# Substitutions in a nanobody modelled against ribosomal protein S17

The target was 30S ribosomal protein S17 from *Rhizoctonia solani*.

Target sequence: MPPLILKGIVTKAGFMQKTATVTVTRMVEHPHAHKVIASSKKYLVHDPRNELKTGDECNIQNCPPVSARKRFKLLSIVKKARSSGTPVAVGQPASPA

Starting nanobody, numbered sequentially: QVQLVESGGGLVQAGGSLRLSCTASGYTGVFEEMAWYRQAPGKERELVAAILIDGSAKYADSVKGRFTISRDNTKNTVSLQMDSLKPEDTAVYYCNADIFYPRDYGLDDFWGQGTQVTVSS

This is the structural model for those sequences.
Amino acid sequence: MPPLILKGIVTKAGFMQKTATVTVTRMVEHPHAHKVIASSKKYLVHDPRNELKTGDECNIQNCPPVSARKRFKLLSIVKKARSSGTPVAVGQPASPA
Amino acid sequence: QVQLVESGGGLVQAGGSLRLSCTASGYTGVFEEMAWYRQAPGKERELVAAILIDGSAKYADSVKGRFTISRDNTKNTVSLQMDSLKPEDTAVYYCNADIFYPRDYGLDDFWGQGTQVTVSS
């Protein structure tokens, strides 16, 4: 199968060695309405040099499983986050359902 | 429906201790990561401590040596032992847990409603 490349925002980094959590958001058409909505999925990403910081925008690529929970690797960093503070406020629970 | 319920918050004098507990219901598997976050009035929510499925833990620098996170995978419970509490630890503490989906290697996370911890001087 061809490689799968996804772009997302790092939402957790520096907790596990060589691992970051990347949130990938896609725009999809709502199945019950003629509206485009956001749909997000998180992935554990292999970052062997610990380059990723929370807030970075990056490309990730599927790969053979690096561990039981990881089959994506860091491909490239698209945009670095700003250095002021941790942007954990974006982790606020969205209104569910 | 996954629900996380925190308990153990309250008012305590500086130098004292509290133990927070969070129990999950509506999920029979084992969470990938369980964590405690906190948010003080007027500040951003910050990670306090997290613990992985294999038992390895990480702490914010401000709580290292004073707080201990633990988990019981058979009861889907995570606990935070908070010792040597300071007024700066005053915040609402939130439980967070991730479910891992092996089919697509994706994650979803869930949040509790929070429990207030107030440390008086």
């Amino acid at each position: 199968m061809p490689p799968l490349i996804l772009k997302g925002i790092v939402t957790k980094a520096g907790f596990m060695q060589k691992t970051a959590t990347v949130t990938v958001t896609r725009m999809v058409e709502h199945p019950h309405a003629h509206k485009v909505i956001a749909s997000s999925k998180k992935y554990l990403v292999h970052d062997p040099r610990n380059e990723l910081k929370t807030g970075d925008e990056c490309n990730i690529q599927n790969c053979p499983p690096v561990s039981a929970r990881k089959r994506f690797k860091l491909l490239s960093i698209v945009k670095k986050a700003r250095s002021s503070g941790t942007p954990v406020a974006v982790g606020q629970p969205a209104s569910p359902a | 429906q996954v629900q996380l319920v925190e308990s153990g918050g309250g008012l305590v004098q500086a130098g004292g201790s509290l133990r927070l507990s969070c129990t999950a219901s509506g999920y029979t598997g084992v969470f990938e990561e369980m964590a405690w976050y906190r948010q003080a009035p007027g500040k951003e929510r910050e990670l306090v401590a997290a613990i992985l499925i294999d038992g390895s833990a990480k702490y914010a620098d401000s709580v290292k040596g004073r707080f201990t996170i633990s988990r019981d995978n058979t009861k889907n419970t995570v606990s935070l032992q908070m010792d040597s509490l300071k007024p700066e630890d005053t915040a609402v503490y939130y439980c967070n847990a991730d479910i891992f989906y092996p089919r697509d290697y994706g994650l979803d996370d869930f949040w509790g409603q929070g429990t207030q911890v107030t440390v008086s001087s």

All structures and binding outcomes described here were computational predictions, and none came from an assay.

## Glutamate 32 to tyrosine, glutamate 33 to threonine

In the binder's CDR1, Glu32 lay against target Arg69, and Glu33 grazed target Phe15. When both were replaced, predicted binding went up, and this mutant became the parent. Tyr32 kept the arginine contact, while Thr33 settled against Phe15. An aromatic ring can stack on arginine, and threonine probably suited a nonpolar neighbour better than a carboxylate did.

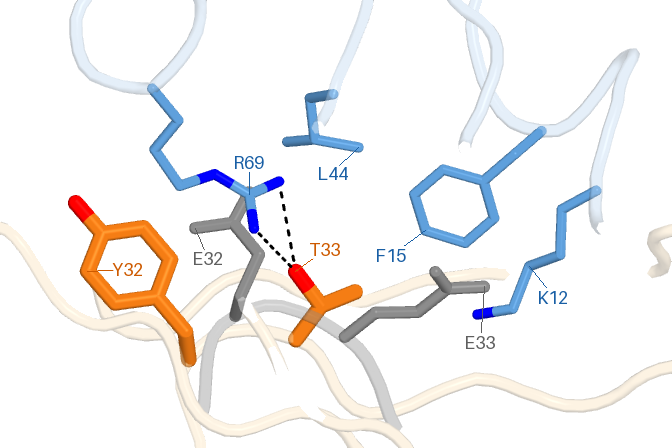
Tyr32 and Thr33 with target Phe15 and Arg69, showing old side chains in gray, new ones in orange and target residues in blue. Here and below, any dashes link polar atoms that lie close in one sampled model; the description keeps to bonds found in a majority of the models.

## Aspartate 98 to glutamine, tyrosine 105 to phenylalanine

In the binder's CDR3, Asp98 had no stable partner, whereas Tyr105 rested on target Arg69, Lys70 and Arg71. Once this mutant was considered, binding was expected to fall far below the parent's. No reliable pose emerged. The tyrosine hydroxyl may have mattered beside this basic loop, although Gln98 could also have been responsible.

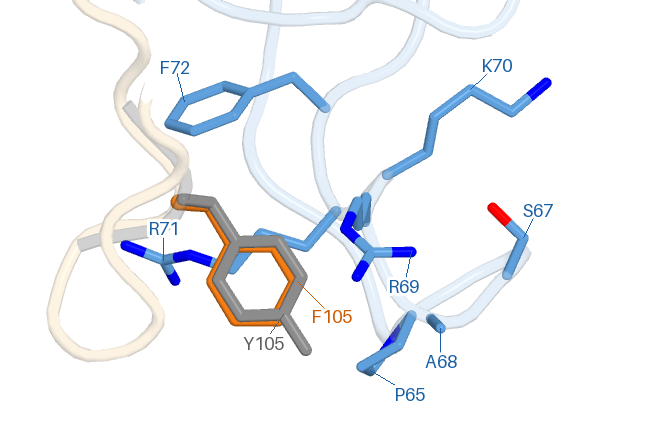
Tyrosine 105 to phenylalanine, near target Arg69, Lys70 and Arg71.

## Aspartate 98 to tyrosine, phenylalanine 100 to tyrosine

The binder's Asp98 lacked a steady contact, and its Phe100 leaned on target Arg69. Following these substitutions, the nanobody was predicted to bind much less tightly. Its placement was uncertain, so no contact explained the loss.

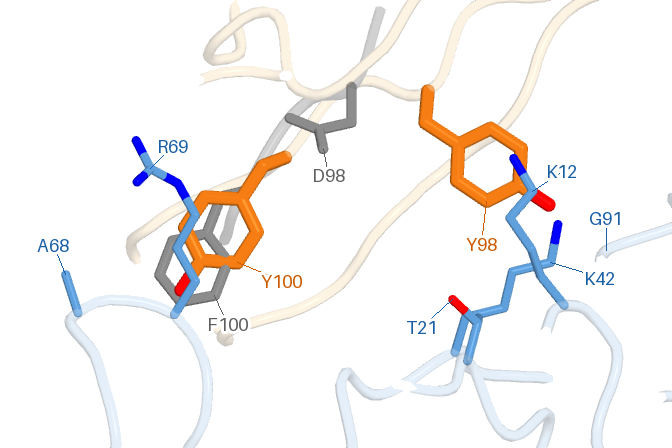
Tyr98 and Tyr100, with target Lys12, Lys42 and Arg69.

## Tyrosine 32 to glutamate, tyrosine 105 to valine

Both binder tyrosines touched target Arg69, and Tyr105 also reached Lys70 and Arg71. With both replaced, modelled binding dropped sharply, leaving no dependable pose. Since Glu32 had been tolerated in the starting design, the small valine was the likelier cause.

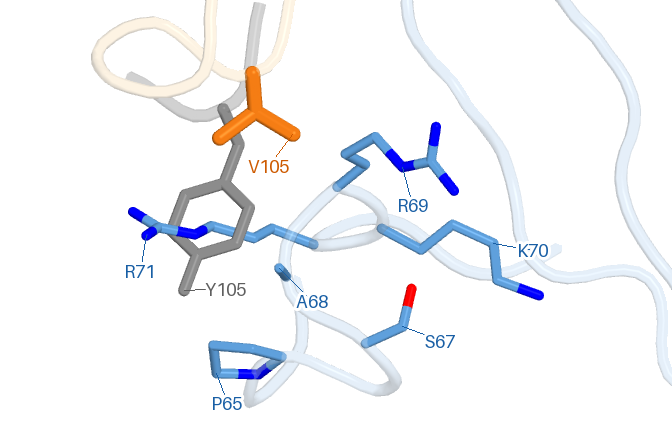
Tyrosine 105 to valine, near target Arg69, Lys70 and Arg71.

## Aspartate 98 to tyrosine, glycine 106 to serine

The binder's Asp98 was unengaged, and Gly106 in CDR3 skimmed target Lys41, Lys42 and Tyr43. For this mutant, binding was expected to stay roughly level, and the parent was retained. Tyr98 met target Lys12 and Ser106 met Tyr43, but the pose moved and Thr33 left target Phe15, perhaps cancelling any gain. Tolerance of Tyr98 here cast suspicion on the earlier Tyr100.

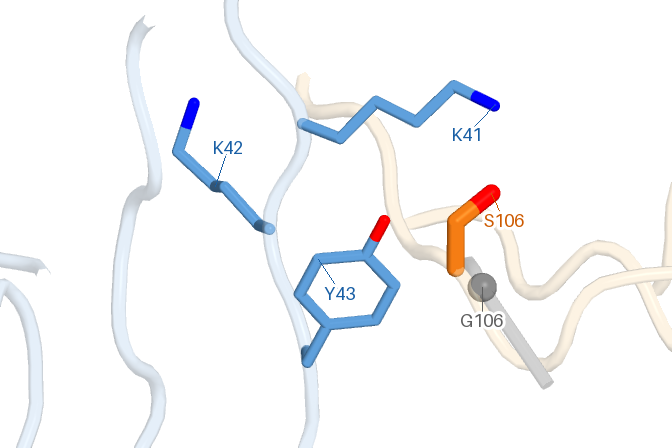
Glycine 106 to serine, beside target Lys41, Lys42 and Tyr43.

## Alanine 57 to threonine, glycine 106 to threonine, aspartate 109 to glutamate

The binder's Ala57, in CDR2, had no regular partner, Gly106 brushed target residues 41–43, and Asp109, in CDR3, formed a salt bridge with target Lys42. Following these substitutions, the nanobody was predicted to bind more tightly and became the parent.

Thr106 packed against target Lys41 and Tyr43, Thr57 remained unengaged, and Glu109 only grazed target Lys12 and Lys42. The binder's Asp104 also lost its salt bridge to target Lys41. Threonine's added packing and its preference for extended backbones plausibly outweighed the lost ion pairs, though its effect was not isolated.

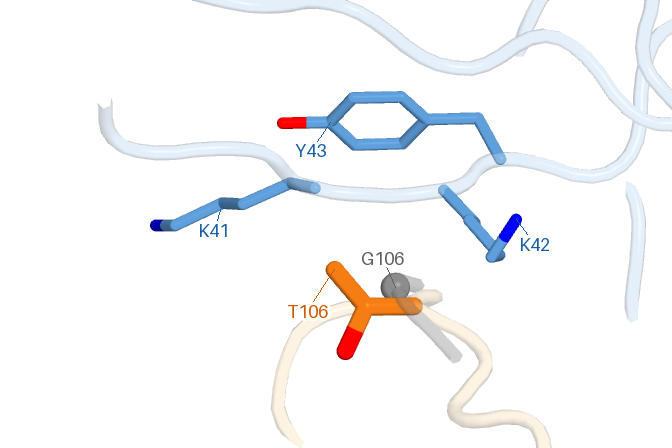
Glycine 106 to threonine, beside target Lys41, Lys42 and Tyr43.

## Isoleucine 53 to leucine, tyrosine 105 to arginine

The binder's Ile53, in CDR2, touched target Arg69, while Tyr105 covered target residues 69–71. When both were changed, predicted binding went down steeply, with no credible pose. Arginine may have been repelled by the three basic target residues.

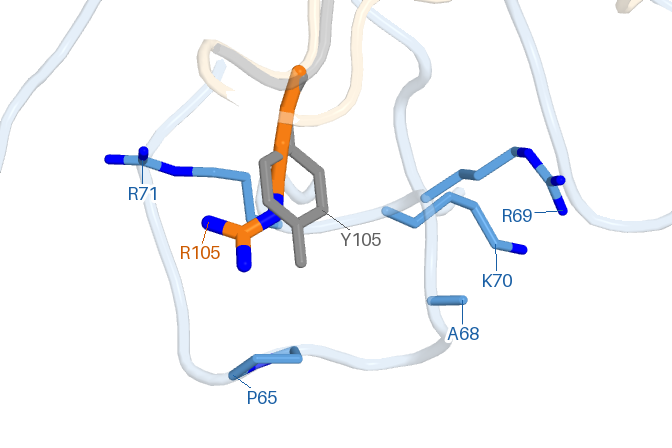
Tyrosine 105 to arginine, near target Arg69, Lys70 and Arg71.

## Leucine 52 to methionine, asparagine 96 to glutamate, tyrosine 105 to proline

The binder's Leu52, in CDR2, contacted target Phe15 and Met16, Asn96 in CDR3 grazed target Lys12, and Tyr105 lay along the basic loop. In this mutant, binding was expected to decrease greatly. Met52 preserved its contacts and Glu96 paired with Lys12, but Pro105 touched target Phe72 instead of the loop. The pose shifted, and Leu107 left target Thr21. A new salt bridge apparently could not offset these losses.

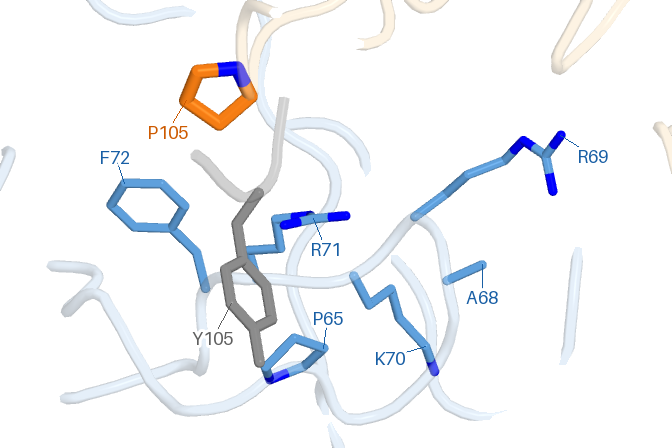
Tyrosine 105 to proline, with target Arg69, Arg71 and Phe72.

## Tyrosine 32 to serine, tyrosine 105 to arginine

The binder's Tyr32 now spanned target Met16, Leu44 and Arg69, and Tyr105 still covered residues 69–71. Following both substitutions, modelled binding was far weaker. No pose was trustworthy, possibly because two rings around Arg69 had been removed together.

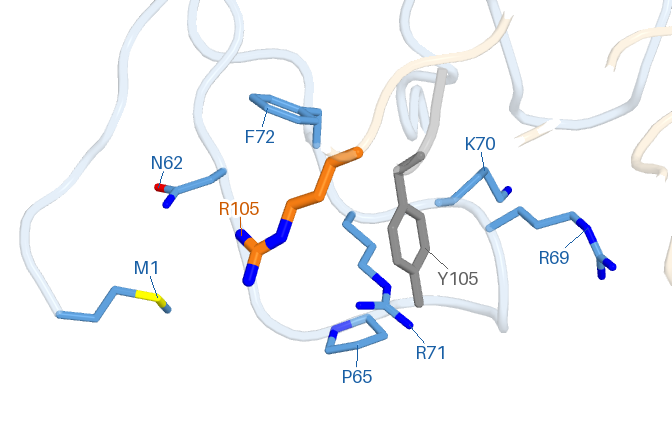
Tyrosine 105 to arginine, with target Pro65, Arg69 and Arg71.

## Leucine 52 to asparagine, leucine 107 to phenylalanine

The binder's Leu52 touched target Phe15 and Met16. Leu107, in CDR3, packed against target Thr21 and Leu44 and shared a backbone hydrogen bond with Lys42. With both replaced, predicted binding went down markedly.

Asn52 hydrogen-bonded to the Phe15 backbone and touched Met16, while Phe107 kept the backbone bond and lay along target residues 42–44. However, Ile53 lost target Arg69 and Phe100 lost target Leu44, suggesting that the new side chains disturbed neighbouring packing.

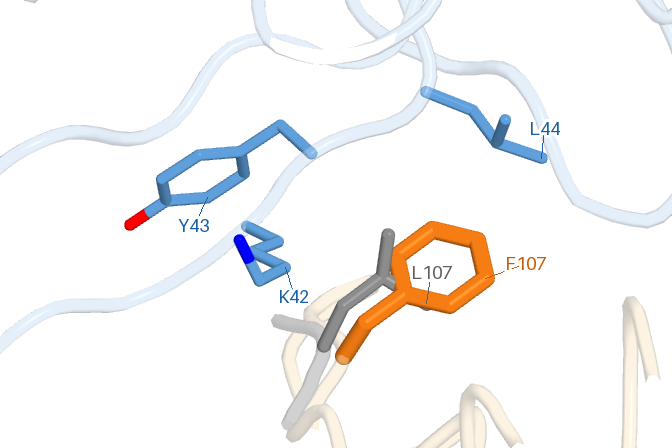
Leucine 107 to phenylalanine beside target Lys42, Tyr43 and Leu44, with the old binder laid onto the new pose.

## Phenylalanine 100 to methionine, leucine 107 to phenylalanine, glutamate 109 to aspartate

The binder's Phe100 contacted target Leu44 and Arg69, Leu107 adjoined target Thr21, Lys42 and Leu44, and Glu109 grazed target Lys12 and Lys42. Once this mutant was considered, binding was expected to decrease severely. It lacked a reliable pose, perhaps because both side chains flanking Leu44 had changed shape.

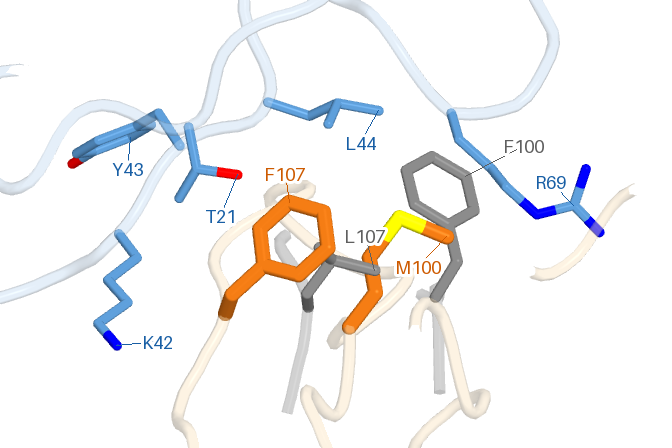
Met100 and Phe107, with target Lys42, Leu44 and Arg69.

## Phenylalanine 100 to isoleucine, tyrosine 105 to arginine

The binder's Phe100 bridged target Leu44 and Arg69, and Tyr105 covered residues 69–71. Following these substitutions, the nanobody was predicted to bind far less tightly and could not be placed with confidence. Arg105 had now accompanied three large losses, consistent with charge repulsion.

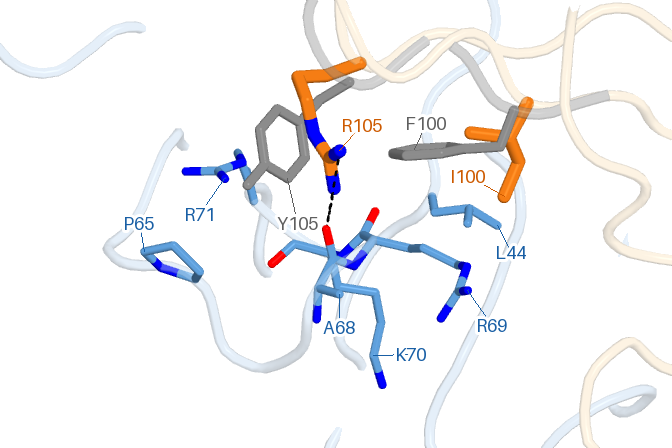
Ile100 and Arg105, with target Leu44, Arg69 and Arg71.

## Lysine 58 to threonine, leucine 107 to alanine

The binder's Lys58, in CDR2, lay against target Phe15 and hydrogen-bonded to the Gly14 backbone, while Leu107 contacted target Thr21, Lys42 and Leu44. When both were shortened, computed binding went down heavily, with no dependable pose. The new side chains were probably too short to preserve the packing.

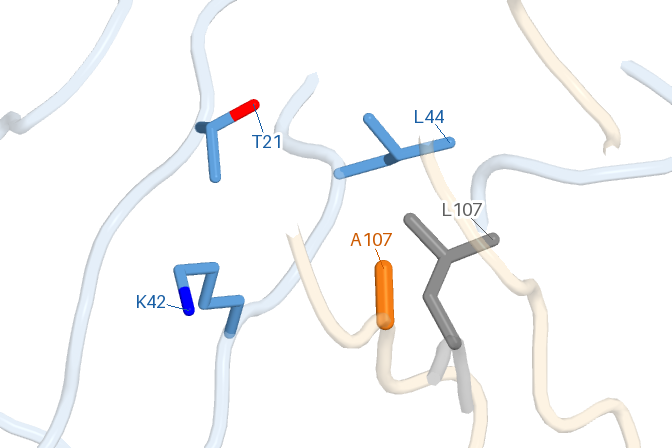
Leucine 107 to alanine, near target Thr21, Lys42 and Leu44.

## Leucine 52 to glycine, aspartate 104 to threonine

The binder's Leu52 rested on target Phe15 and Met16, and Asp104 in CDR3 only brushed target Tyr43. For this mutant, binding was expected to increase, and it became the parent.

Gly52 scarcely reached Met16, and Thr104 had no stable partner. The pose shifted, however, bringing Ile53 and Asp54 against Met16 and letting Lys58 hydrogen-bond to the target's Ala13 backbone. Removing the leucine may have allowed CDR2 to settle closer, although Thr104 could have contributed.

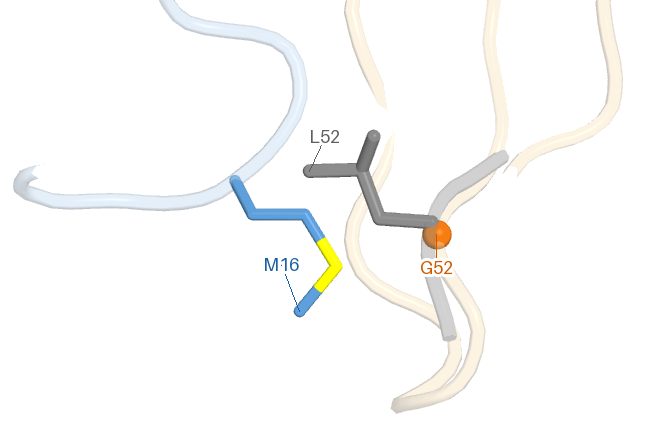
Leucine 52 to glycine near target Met16, with the old binder laid onto the new pose.

## Alanine 50 to serine, phenylalanine 100 to asparagine, tyrosine 105 to asparagine

The binder's Ala50, in CDR2, touched target Phe15, Phe100 touched Leu44 and Arg69, and Tyr105 covered residues 69–71. Following these substitutions, predicted binding was much weaker. Ser50 and Asn100 kept the same partners, but Asn105 reached only target Arg71 and Phe72, and Thr33 left Phe15. Small polar groups probably buried less surface than the rings had.

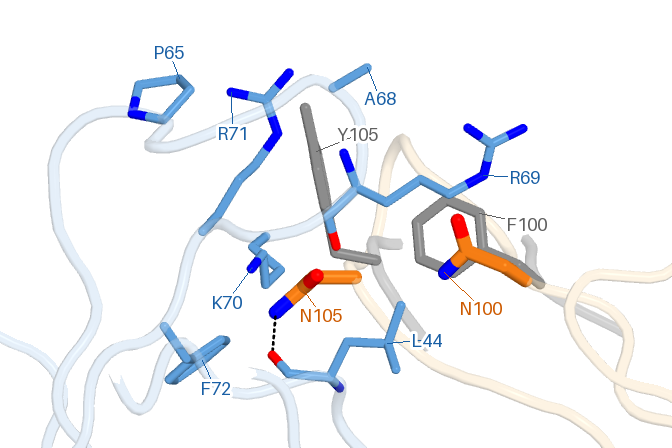
Asn100 and Asn105, with target Leu44, Arg69, Arg71 and Phe72.

## Aspartate 54 to isoleucine, leucine 107 to lysine

The binder's Asp54, in CDR2, contacted target Met16, and Leu107 lay against target Lys42 and Leu44. With both changed, modelled binding fell sharply, and no convincing pose remained. Lysine was probably ill suited to a site between a like charge and a hydrophobic residue.

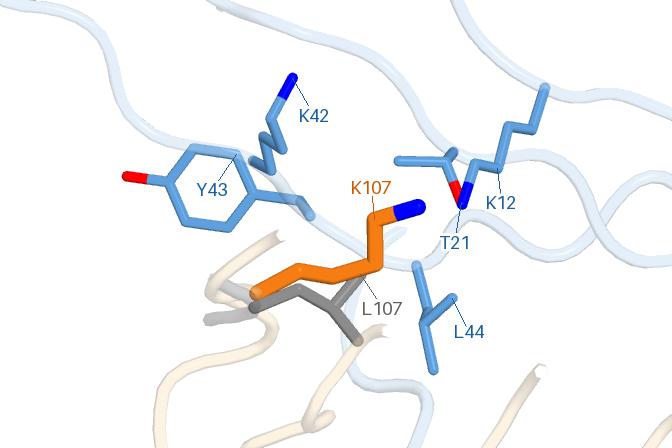
Leucine 107 to lysine near target Lys42 and Leu44, with the mutant laid onto the parent's pose.

## Aspartate 54 to asparagine, aspartate 98 to methionine

The binder's Asp54 touched target Met16, and Asp98 by now formed a salt bridge with target Lys12. Once this mutant was considered, binding was expected to decrease greatly. Met98 packed against Lys12 and Lys42, while Asn54 only grazed Met16. The binder's Leu47 lost target Phe15, and Lys58 lost its bond to Ala13. Removing two negative charges probably weakened attraction to this basic target.

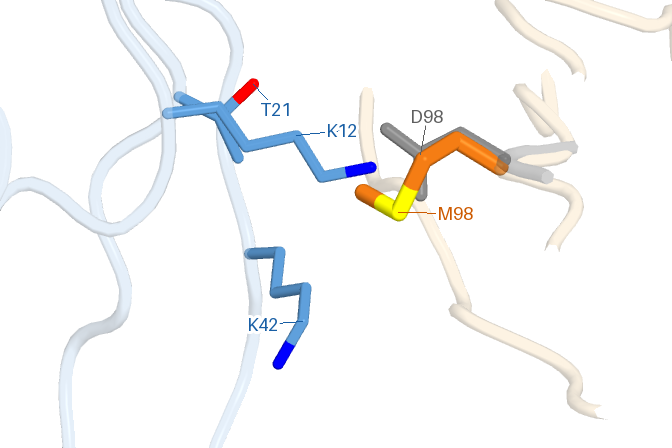
Aspartate 98 to methionine, with target Lys12, Thr21 and Lys42.

## Aspartate 98 to proline, leucine 107 to tryptophan

The binder's Asp98 paired with target Lys12, and Leu107 adjoined target Lys42 and Leu44. Following these substitutions, the nanobody was predicted to bind far less tightly, without a reliable pose. Proline removed the charge and may have distorted CDR3, while tryptophan may have been too bulky.

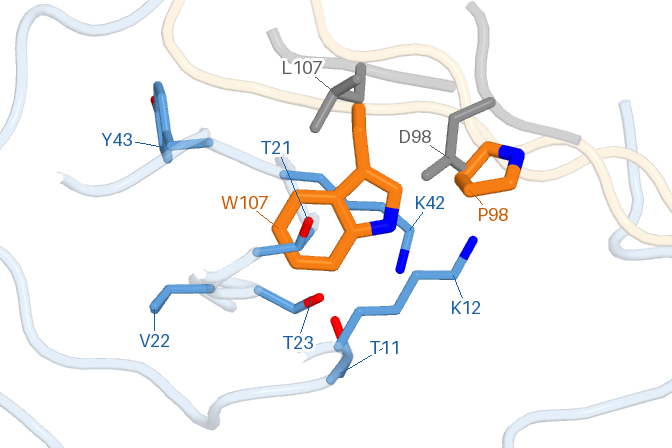
Pro98 and Trp107 near target Lys12, Thr21 and Lys42, with the mutant laid onto the parent's pose.

## The final design and the target's preferences

The best design was the Gly52 and Thr104 mutant, which also carried Tyr32, Thr33, Thr57, Thr106 and Glu109. Its predicted binding far exceeded that of the starting nanobody, and its interface was modelled with confidence.

Final sequence: QVQLVESGGGLVQAGGSLRLSCTASGYTGVFYTMAWYRQAPGKERELVAAIGIDGSTKYADSVKGRFTISRDNTKNTVSLQMDSLKPEDTAVYYCNADIFYPRTYTLDEFWGQGTQVTVSS

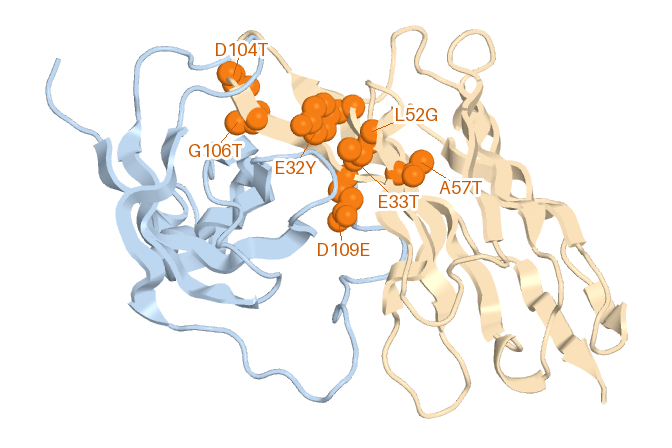
The final complex, with the target in pale blue, the binder in pale orange and substituted side chains as orange spheres.

Because substitutions were always combined, preferences at single positions remained inferences. The predictions favored aromatic binder residues around target Arg69: Tyr32, Phe100 and Tyr105, the first two also covering target Leu44. Along the target strand at residues 42–44, they favored Thr106 against Tyr43 and a medium-sized aliphatic Leu107, whose backbone bonded to Lys42. Target Lys12 was best met by the acidic Asp98 and Glu109, supported by a hydrogen bond from Asn96.

Target Phe15 was enclosed by the binder's Thr33, Leu47, Ala50 and the long side chain of Lys58, while glycine at 52 appeared to leave room for Ile53 and Asp54 to reach target Met16. The predictions argued against replacing Phe100, Tyr105 or Leu107, placing positive charge at 105 or 107, and removing Asp98 once it had paired with Lys12.